Reshaping a minibinder for a Ner winged helix-turn-helix domain

The target was a Ner winged helix-turn-helix DNA-binding domain-containing protein from Rhodopseudomonas.

Target sequence: MQRRTWDRYSIKAEIERRGESLTGLAIDADLEKSACRVALVRRNIRGEKVIAAFLGVSVEELWPDRYKAPKRKTIAERERLARQKRDATPDIGEAA

Starting binder: SFEFEPEGMSAEEFFDYLESYFDRNGLDDDFDEIILIFFLYQDGILSDEEFIRRANRYARRVLARQ

The two are predicted to dock like this:
Amino acid sequence: MQRRTWDRYSIKAEIERRGESLTGLAIDADLEKSACRVALVRRNIRGEKVIAAFLGVSVEELWPDRYKAPKRKTIAERERLARQKRDATPDIGEAA
Amino acid sequence: SFEFEPEGMSAEEFFDYLESYFDRNGLDDDFDEIILIFFLYQDGILSDEEFIRRANRYARRVLARQ
Repeated sequence: MQRRTWDRYSIKAEIERRGESLTGLAIDADLEKSACRVALVRRNIRGEKVIAAFLGVSVEELWPDRYKAPKRKTIAERERLARQKRDATPDIGEAA
Repeated sequence: SFEFEPEGMSAEEFFDYLESYFDRNGLDDDFDEIILIFFLYQDGILSDEEFIRRANRYARRVLARQ
């Protein structure tokens, strides 16, 4: 059932299991000390590349959704969005 | 003053503020806890205010050890 997937928790844990630190990886790659730490929480292509190279995988394998082009909407999505507009009055974003 | 004043900041803005502050002050190894708290924010477990409150409290504890 569980496939080999990466998430931010497992990425951090695997780096630590191999005996490295996020700071150490960034310094060794001549980046700002924060580059790999930031990559765990949001886009930072330089830190992402360092982590990916260290783990022996691609950036896209670690973060498959960070750089995707928007997909074309399907008919079902268009219908859902149309119902959503009828059922709600959009304001400043979604209510908390 | 130079206290942590997060008013008007989102959780993401405050995270970046703390990251830069810890980096400048040589506290890089103490920053991991803030990363873990931010993961809870990203998972929707913590609101912006809850993240900021916990991260601020932790940062103040780290600085008190100086």

Every structure and binding effect described here was predicted by computation, not measured.

1. E19T+D28G+F39L+L40V was disfavored by the calculation. In the starting binder, E19 and D28 both formed salt bridges with target R37, and D28 also paired with K33. Binder F39 lay against target R8, Y9, K12, L40 and V41, while the binder's own L40 only grazed Y9. The variant could not be placed reliably, perhaps because it shed charge pairs and hydrophobic bulk together.

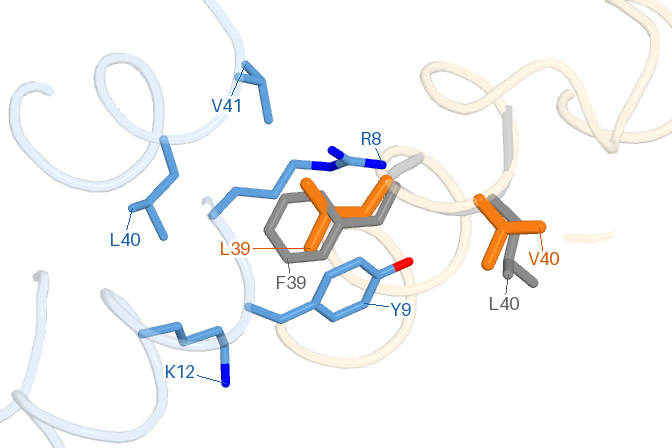
F39L+L40V near target R8, Y9, K12, L40 and V41, with old side chains in gray, new ones in orange and target residues in blue. Dashes in these pictures mark polar contacts in a single prediction; the text goes by what most predictions agree on, which may be fewer bonds.

2. F15Y+F39Y gave a predicted loss, with no dependable binding mode. Both binder phenylalanines, F15 on the first helix and F39 on the second, had rested on target V41. Tyrosine adds a hydroxyl, which can be costly to bury without a hydrogen-bond partner, though either site could have been responsible.

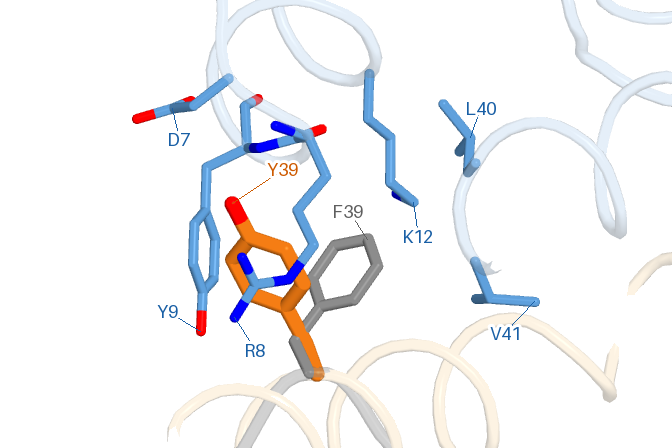
F39Y beside target R8, Y9, K12, L40 and V41.

3. The calculation also disfavored D28E+F39Y. Glutamate kept the charge that binder D28 had offered target K33 and R37, but on a longer side chain. The complex was too uncertain to show new contacts. F39Y was the swap shared with the previous variant, which made it a suspect without isolating it.

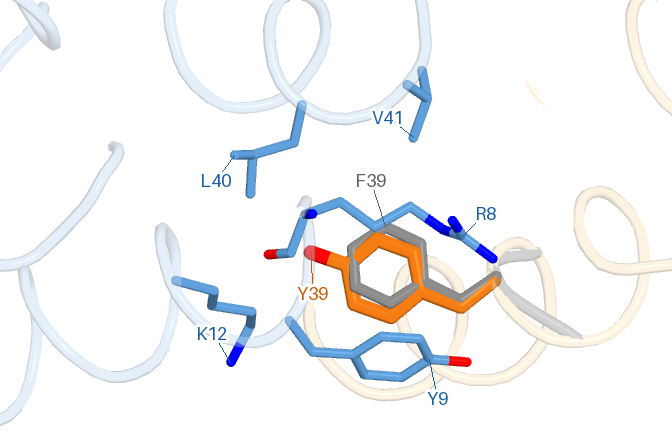
F39Y among target R8, Y9, K12, L40 and V41.

4. E19Y+F38K came out as a predicted loss. It removed the acid that binder E19 had presented to target R37 and put a lysine where F38 had covered target V41. No trustworthy pose emerged. A positive charge plausibly suited that greasy spot poorly, especially with target R42 next door.

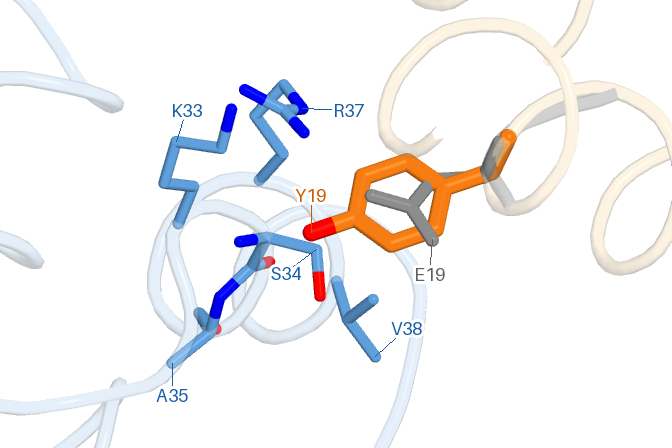
E19Y near target K33, S34, R37 and V38.

5. D28Y+F39E was disfavored by the calculation, and its placement was unresolved. Binder position 28 lost the charge that had paired with target K33 and R37. Glutamate at 39 might have complemented target R8 or K12, but it offered little of the nonpolar surface that phenylalanine had laid against Y9, L40 and V41.

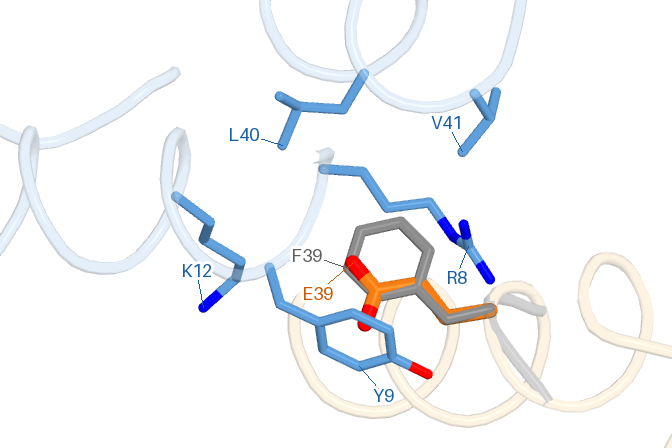
F39E facing target R8, Y9, K12, L40 and V41.

6. E19Y+F39M brought a predicted gain and became the current lead. The binder shifted on the target. Y19, on the first helix, left the old glutamate's partners behind, hydrogen bonding to target E32 and N44 and leaning on E32, V38 and R42. Flexible M39 kept hold of target R8, Y9 and V41 but let go of K12 and L40.

The shift also brought binder F15 onto target V38 and R42, and put binder D23 near the like-charged E32. Binder D28 lost its salt bridge to R37, and D32 moved away from both target K12 and the repulsive E16. Neither swap could take sole credit, but the contrast with variant 4 showed that E19Y's outcome depended on its companion.

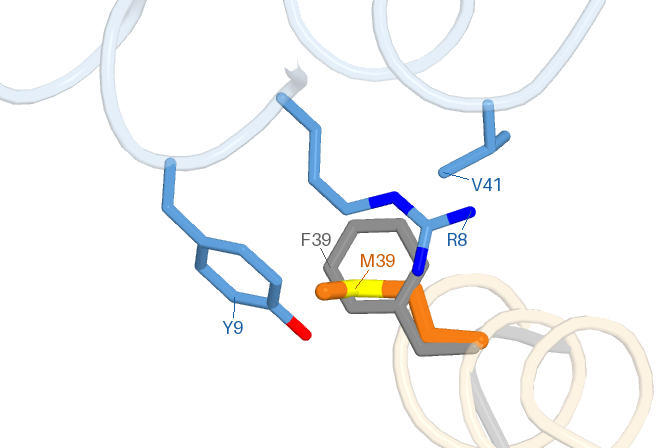
F39M against target R8, Y9 and V41.

7. Y19K+D30E+L36Q+I37L was favored by the calculation and carried forward. Binder K19 traded the tyrosine's hydrogen bonds for a salt bridge with target E32 and still touched V38. Elsewhere, binder E12 settled against target R42, and D28 gained hydrogen bonds to the side chain and backbone of S34. Positions 30, 36 and 37 made no lasting target contact before or after. The new charge pair was an appealing explanation, though indirect effects from those swaps remained possible.

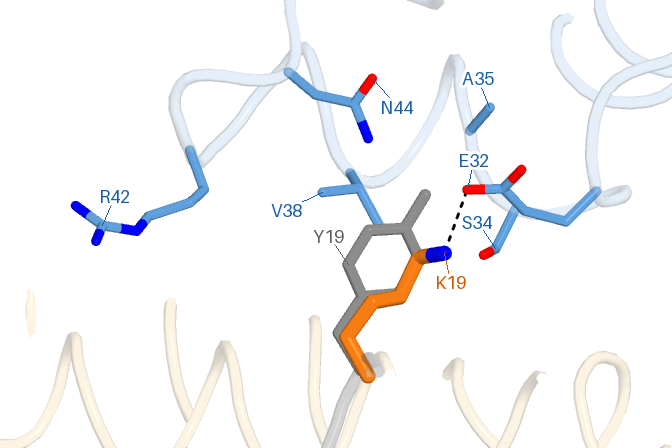
Y19K near target E32, S34, V38, R42 and N44.

8. D29L+F38V produced a large predicted loss. In the current lead, binder D29 paired with target K33, and F38 spread over V41 and R42. Leucine could not form that salt bridge, and valine probably lacked the ring's reach. The variant found no convincing position on the target.

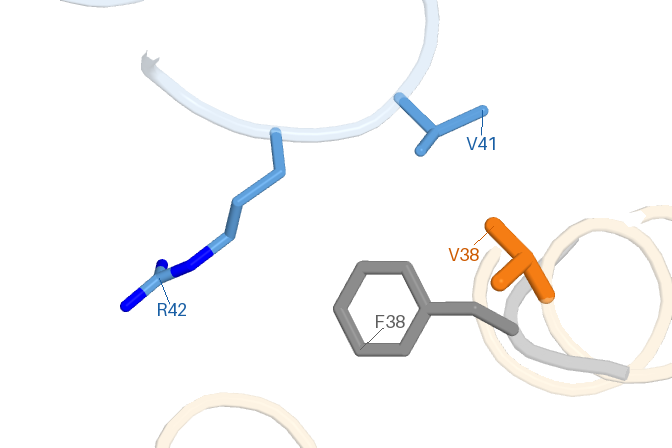
F38V beside target V41 and R42.

9. S20A+Y21F was a predicted gain and took over as the current lead. Neither of these first-helix positions consistently touched the target in either version, so the contacts did not explain the result. Alanine generally suits a helix better than serine, which may have helped the binder's own fold.

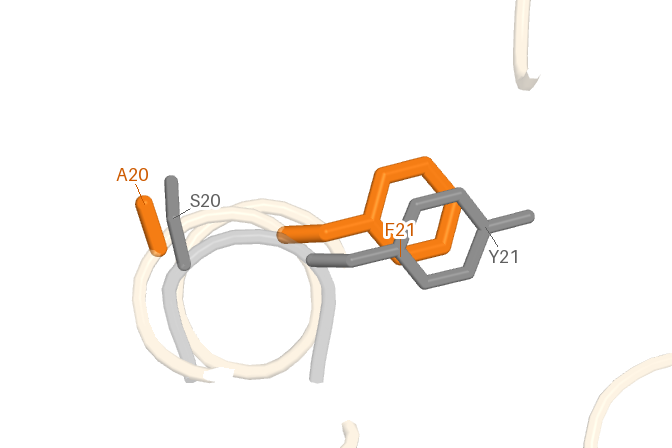
S20A+Y21F, with no target residue close enough to be drawn.

10. The calculation strongly disfavored D28N+F38Y. Binder D28 had sat against target E32, hydrogen bonding to the backbones of K33 and S34 and to the S34 side chain. Asparagine is similar in size but uncharged, and replaces a hydrogen-bond acceptor with a donor. F38Y added a hydroxyl to the ring covering target V41 and R42. Without a reliable pose, the two effects could not be separated.

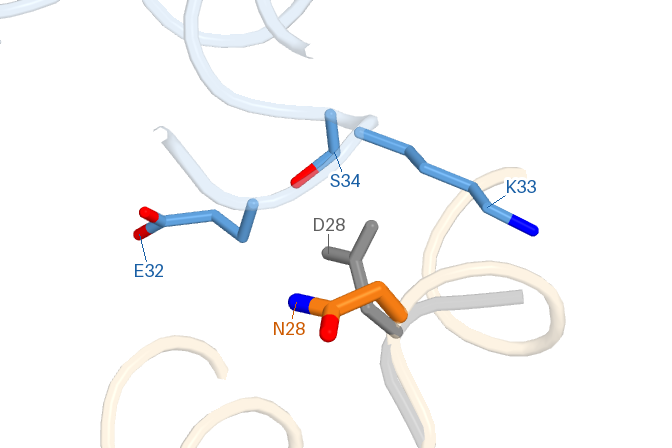
D28N next to target E32, K33 and S34.

11. E12W+F15L+D16E+F31L led to a large predicted loss and an uncertain complex. Binder E12, F15 and D16 had gathered around target R42, with D16 supplying the salt bridge, while F15 and F31 both touched V38. Shrinking those rings to leucine may have loosened the packing, and a bulky tryptophan and longer acid may have disturbed the fit around R42.

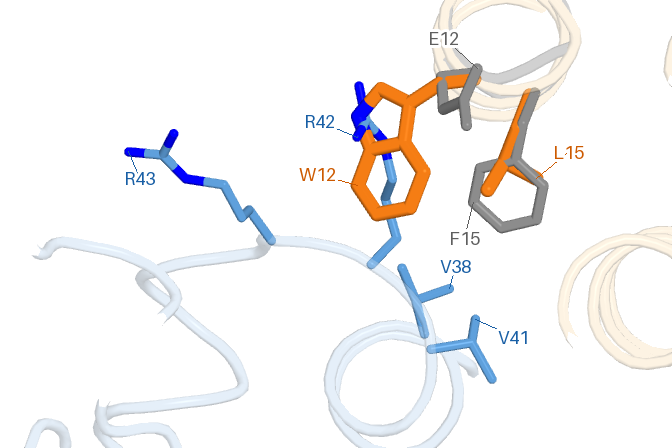
E12W+F15L near target V38, V41, R42 and R43.

12. D16E+D28L+F31Y+Q42V was heavily disfavored by the calculation, which gave it no clear binding mode. Binder Q42 had hydrogen bonded to target R8 and the backbone of V41, something a valine side chain cannot do. Leucine likewise could not replace D28's side-chain hydrogen bonds to target K33 and S34. The other swaps altered the acid facing R42 and the ring on V38, so blame could not be narrowed.

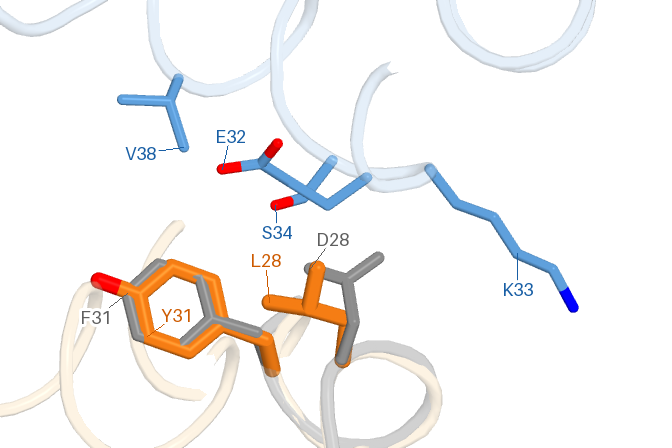
D28L+F31Y beside target E32, K33, S34 and V38.

13. For K19E+D29N, the result was a large predicted loss. Binder K19 had paired with target E32, and D29 with K33, and the swaps removed both charge matches. Glutamate at 19 had partnered R37 in the starting pose, but in the shifted one it would probably have faced another acid. The variant's own placement remained doubtful.

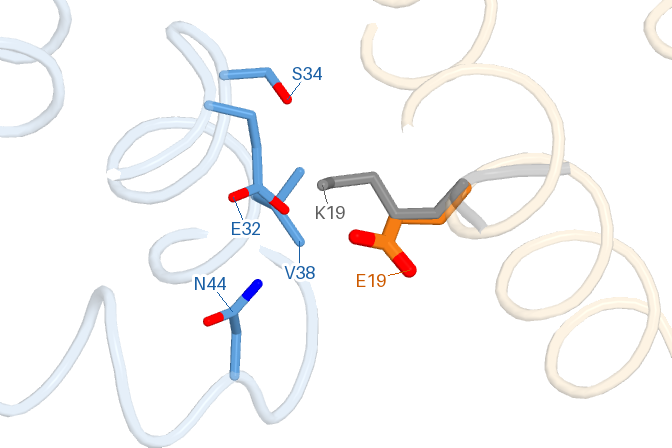
K19E near target E32, S34, V38 and N44.

14. K19H+I35Y was strongly disfavored by the calculation, although it still gave a usable pose. Binder H19 kept touching target V38, with hydrogen bonds to E32 and S34 in place of the salt bridge. Y35, on the second helix, retained the isoleucine's contacts with target R37 and V41 but lost V38. Binder D28 also lost its contact with E32 and its hydrogen bonds to S34. The larger ring may have fitted poorly against the target helix, but histidine could have contributed too.

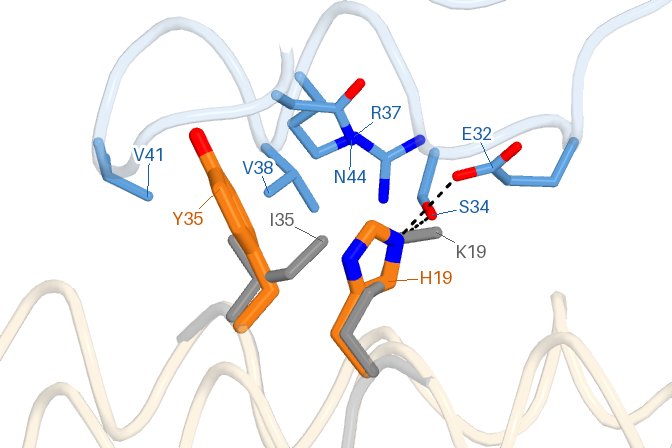
K19H+I35Y with target E32, S34, R37, V38, V41 and N44.

15. A large predicted loss followed K19D+D28N, with no dependable model of the complex. Aspartate replaced the binder lysine that had paired with target E32, probably turning attraction into repulsion, as in variant 13. D28N again altered the residue that had hydrogen bonded to target K33 and S34.

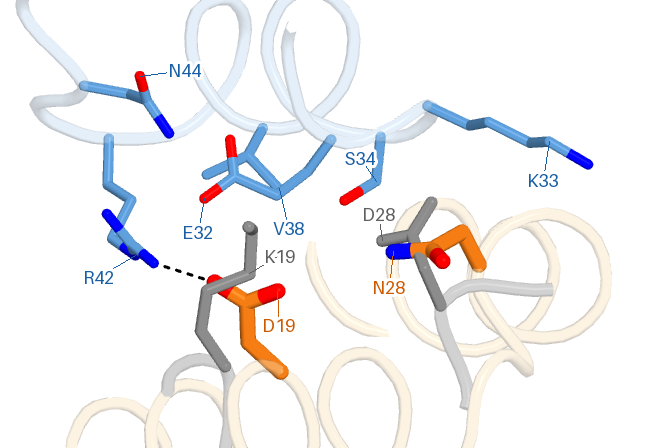
K19D+D28N near target E32, K33, S34 and V38.

16. D23N+D43Q was sharply disfavored by the calculation and could not be placed with confidence. Binder D23 had sat against the like-charged target E32, so neutralizing it might have been expected to help, and D43 only brushed target R8. These contacts did not account for so large a drop, though D43's attraction to the arginine may have mattered more than it appeared.

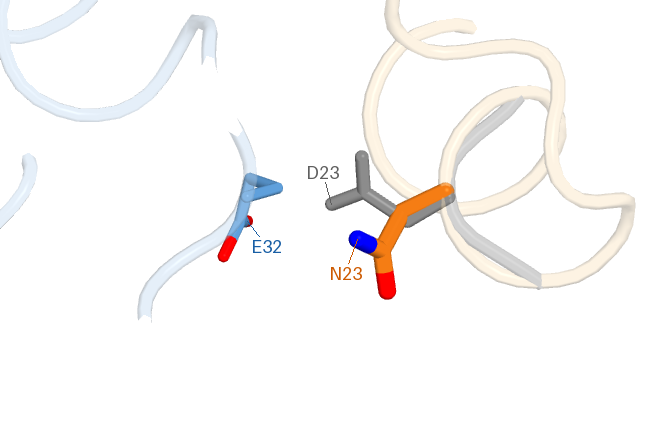
D23N beside target E32.

17. K19Y+D23T delivered a predicted gain and was kept. Binder Y19 again hydrogen bonded to target E32 and N44 while resting on E32 and V38. T23 stayed against E32 without the aspartate's repelling charge. Binder M39 regained contact with target Y9, while D28 lost its contact with E32 and exchanged its earlier bonds to S34 for one from its own backbone. With the neighboring acid gone, lysine's positive charge may have been less useful, though neither swap was tested alone.

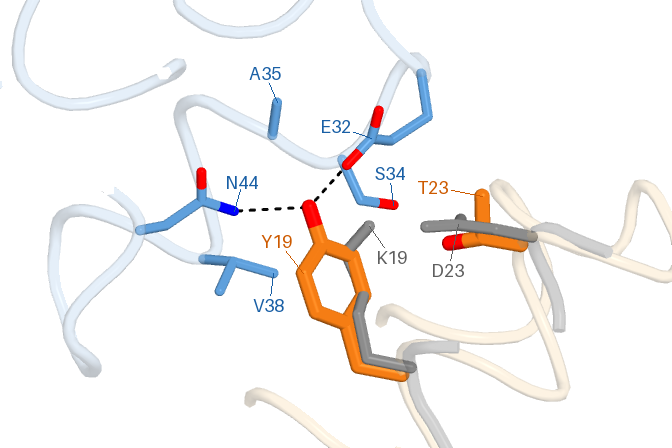
K19Y+D23T near target E32, S34, V38 and N44.

Variant 17 was the best design overall, a large predicted gain over the start, with a confidently modelled interface. Its accumulated swaps were E19Y+S20A+Y21F+D23T+D30E+L36Q+I37L+F39M.

Final binder: SFEFEPEGMSAEEFFDYLYAFFTRNGLDDEFDEIIQLFMLYQDGILSDEEFIRRANRYARRVLARQ

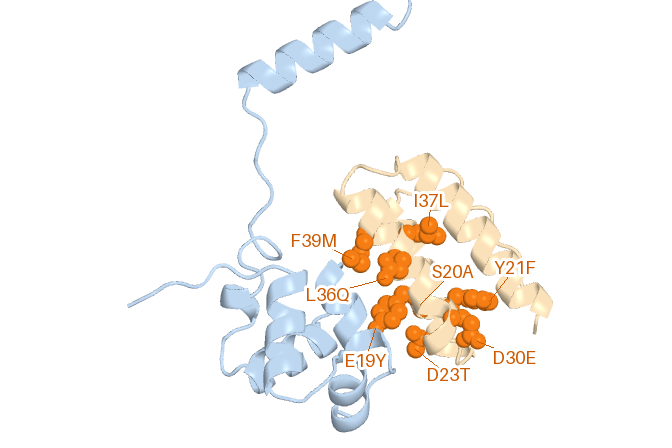
The final complex, with the target in pale blue, the binder in pale orange and side chains that differ from the start as orange spheres.

For this target, the predictions favored a hydrophobic center covering V38 and V41: phenylalanines at binder positions 15, 31 and 38, isoleucine at 35, and methionine at 39 reaching on to target R8 and Y9. Around it they favored acids opposite the target's basic residues, with binder D16 on R42, D29 on K33, D32 on R37 and D43 on R8. Binder Q42 supplied hydrogen bonds to R8 and the V41 backbone, and D28 sat at K33 and S34.

Target E32 called for different chemistry. The favored designs offered it a tyrosine hydroxyl or a lysine from binder position 19, and the best paired tyrosine with a neutral threonine at 23.

Because swaps came in groups, the cautions apply to combinations rather than to single residues. The predictions argued against variants that put an acid at 19 opposite E32, replaced D28 or D29, shrank or charged the central hydrophobic residues, or introduced tyrosine into the patch over V38 and V41.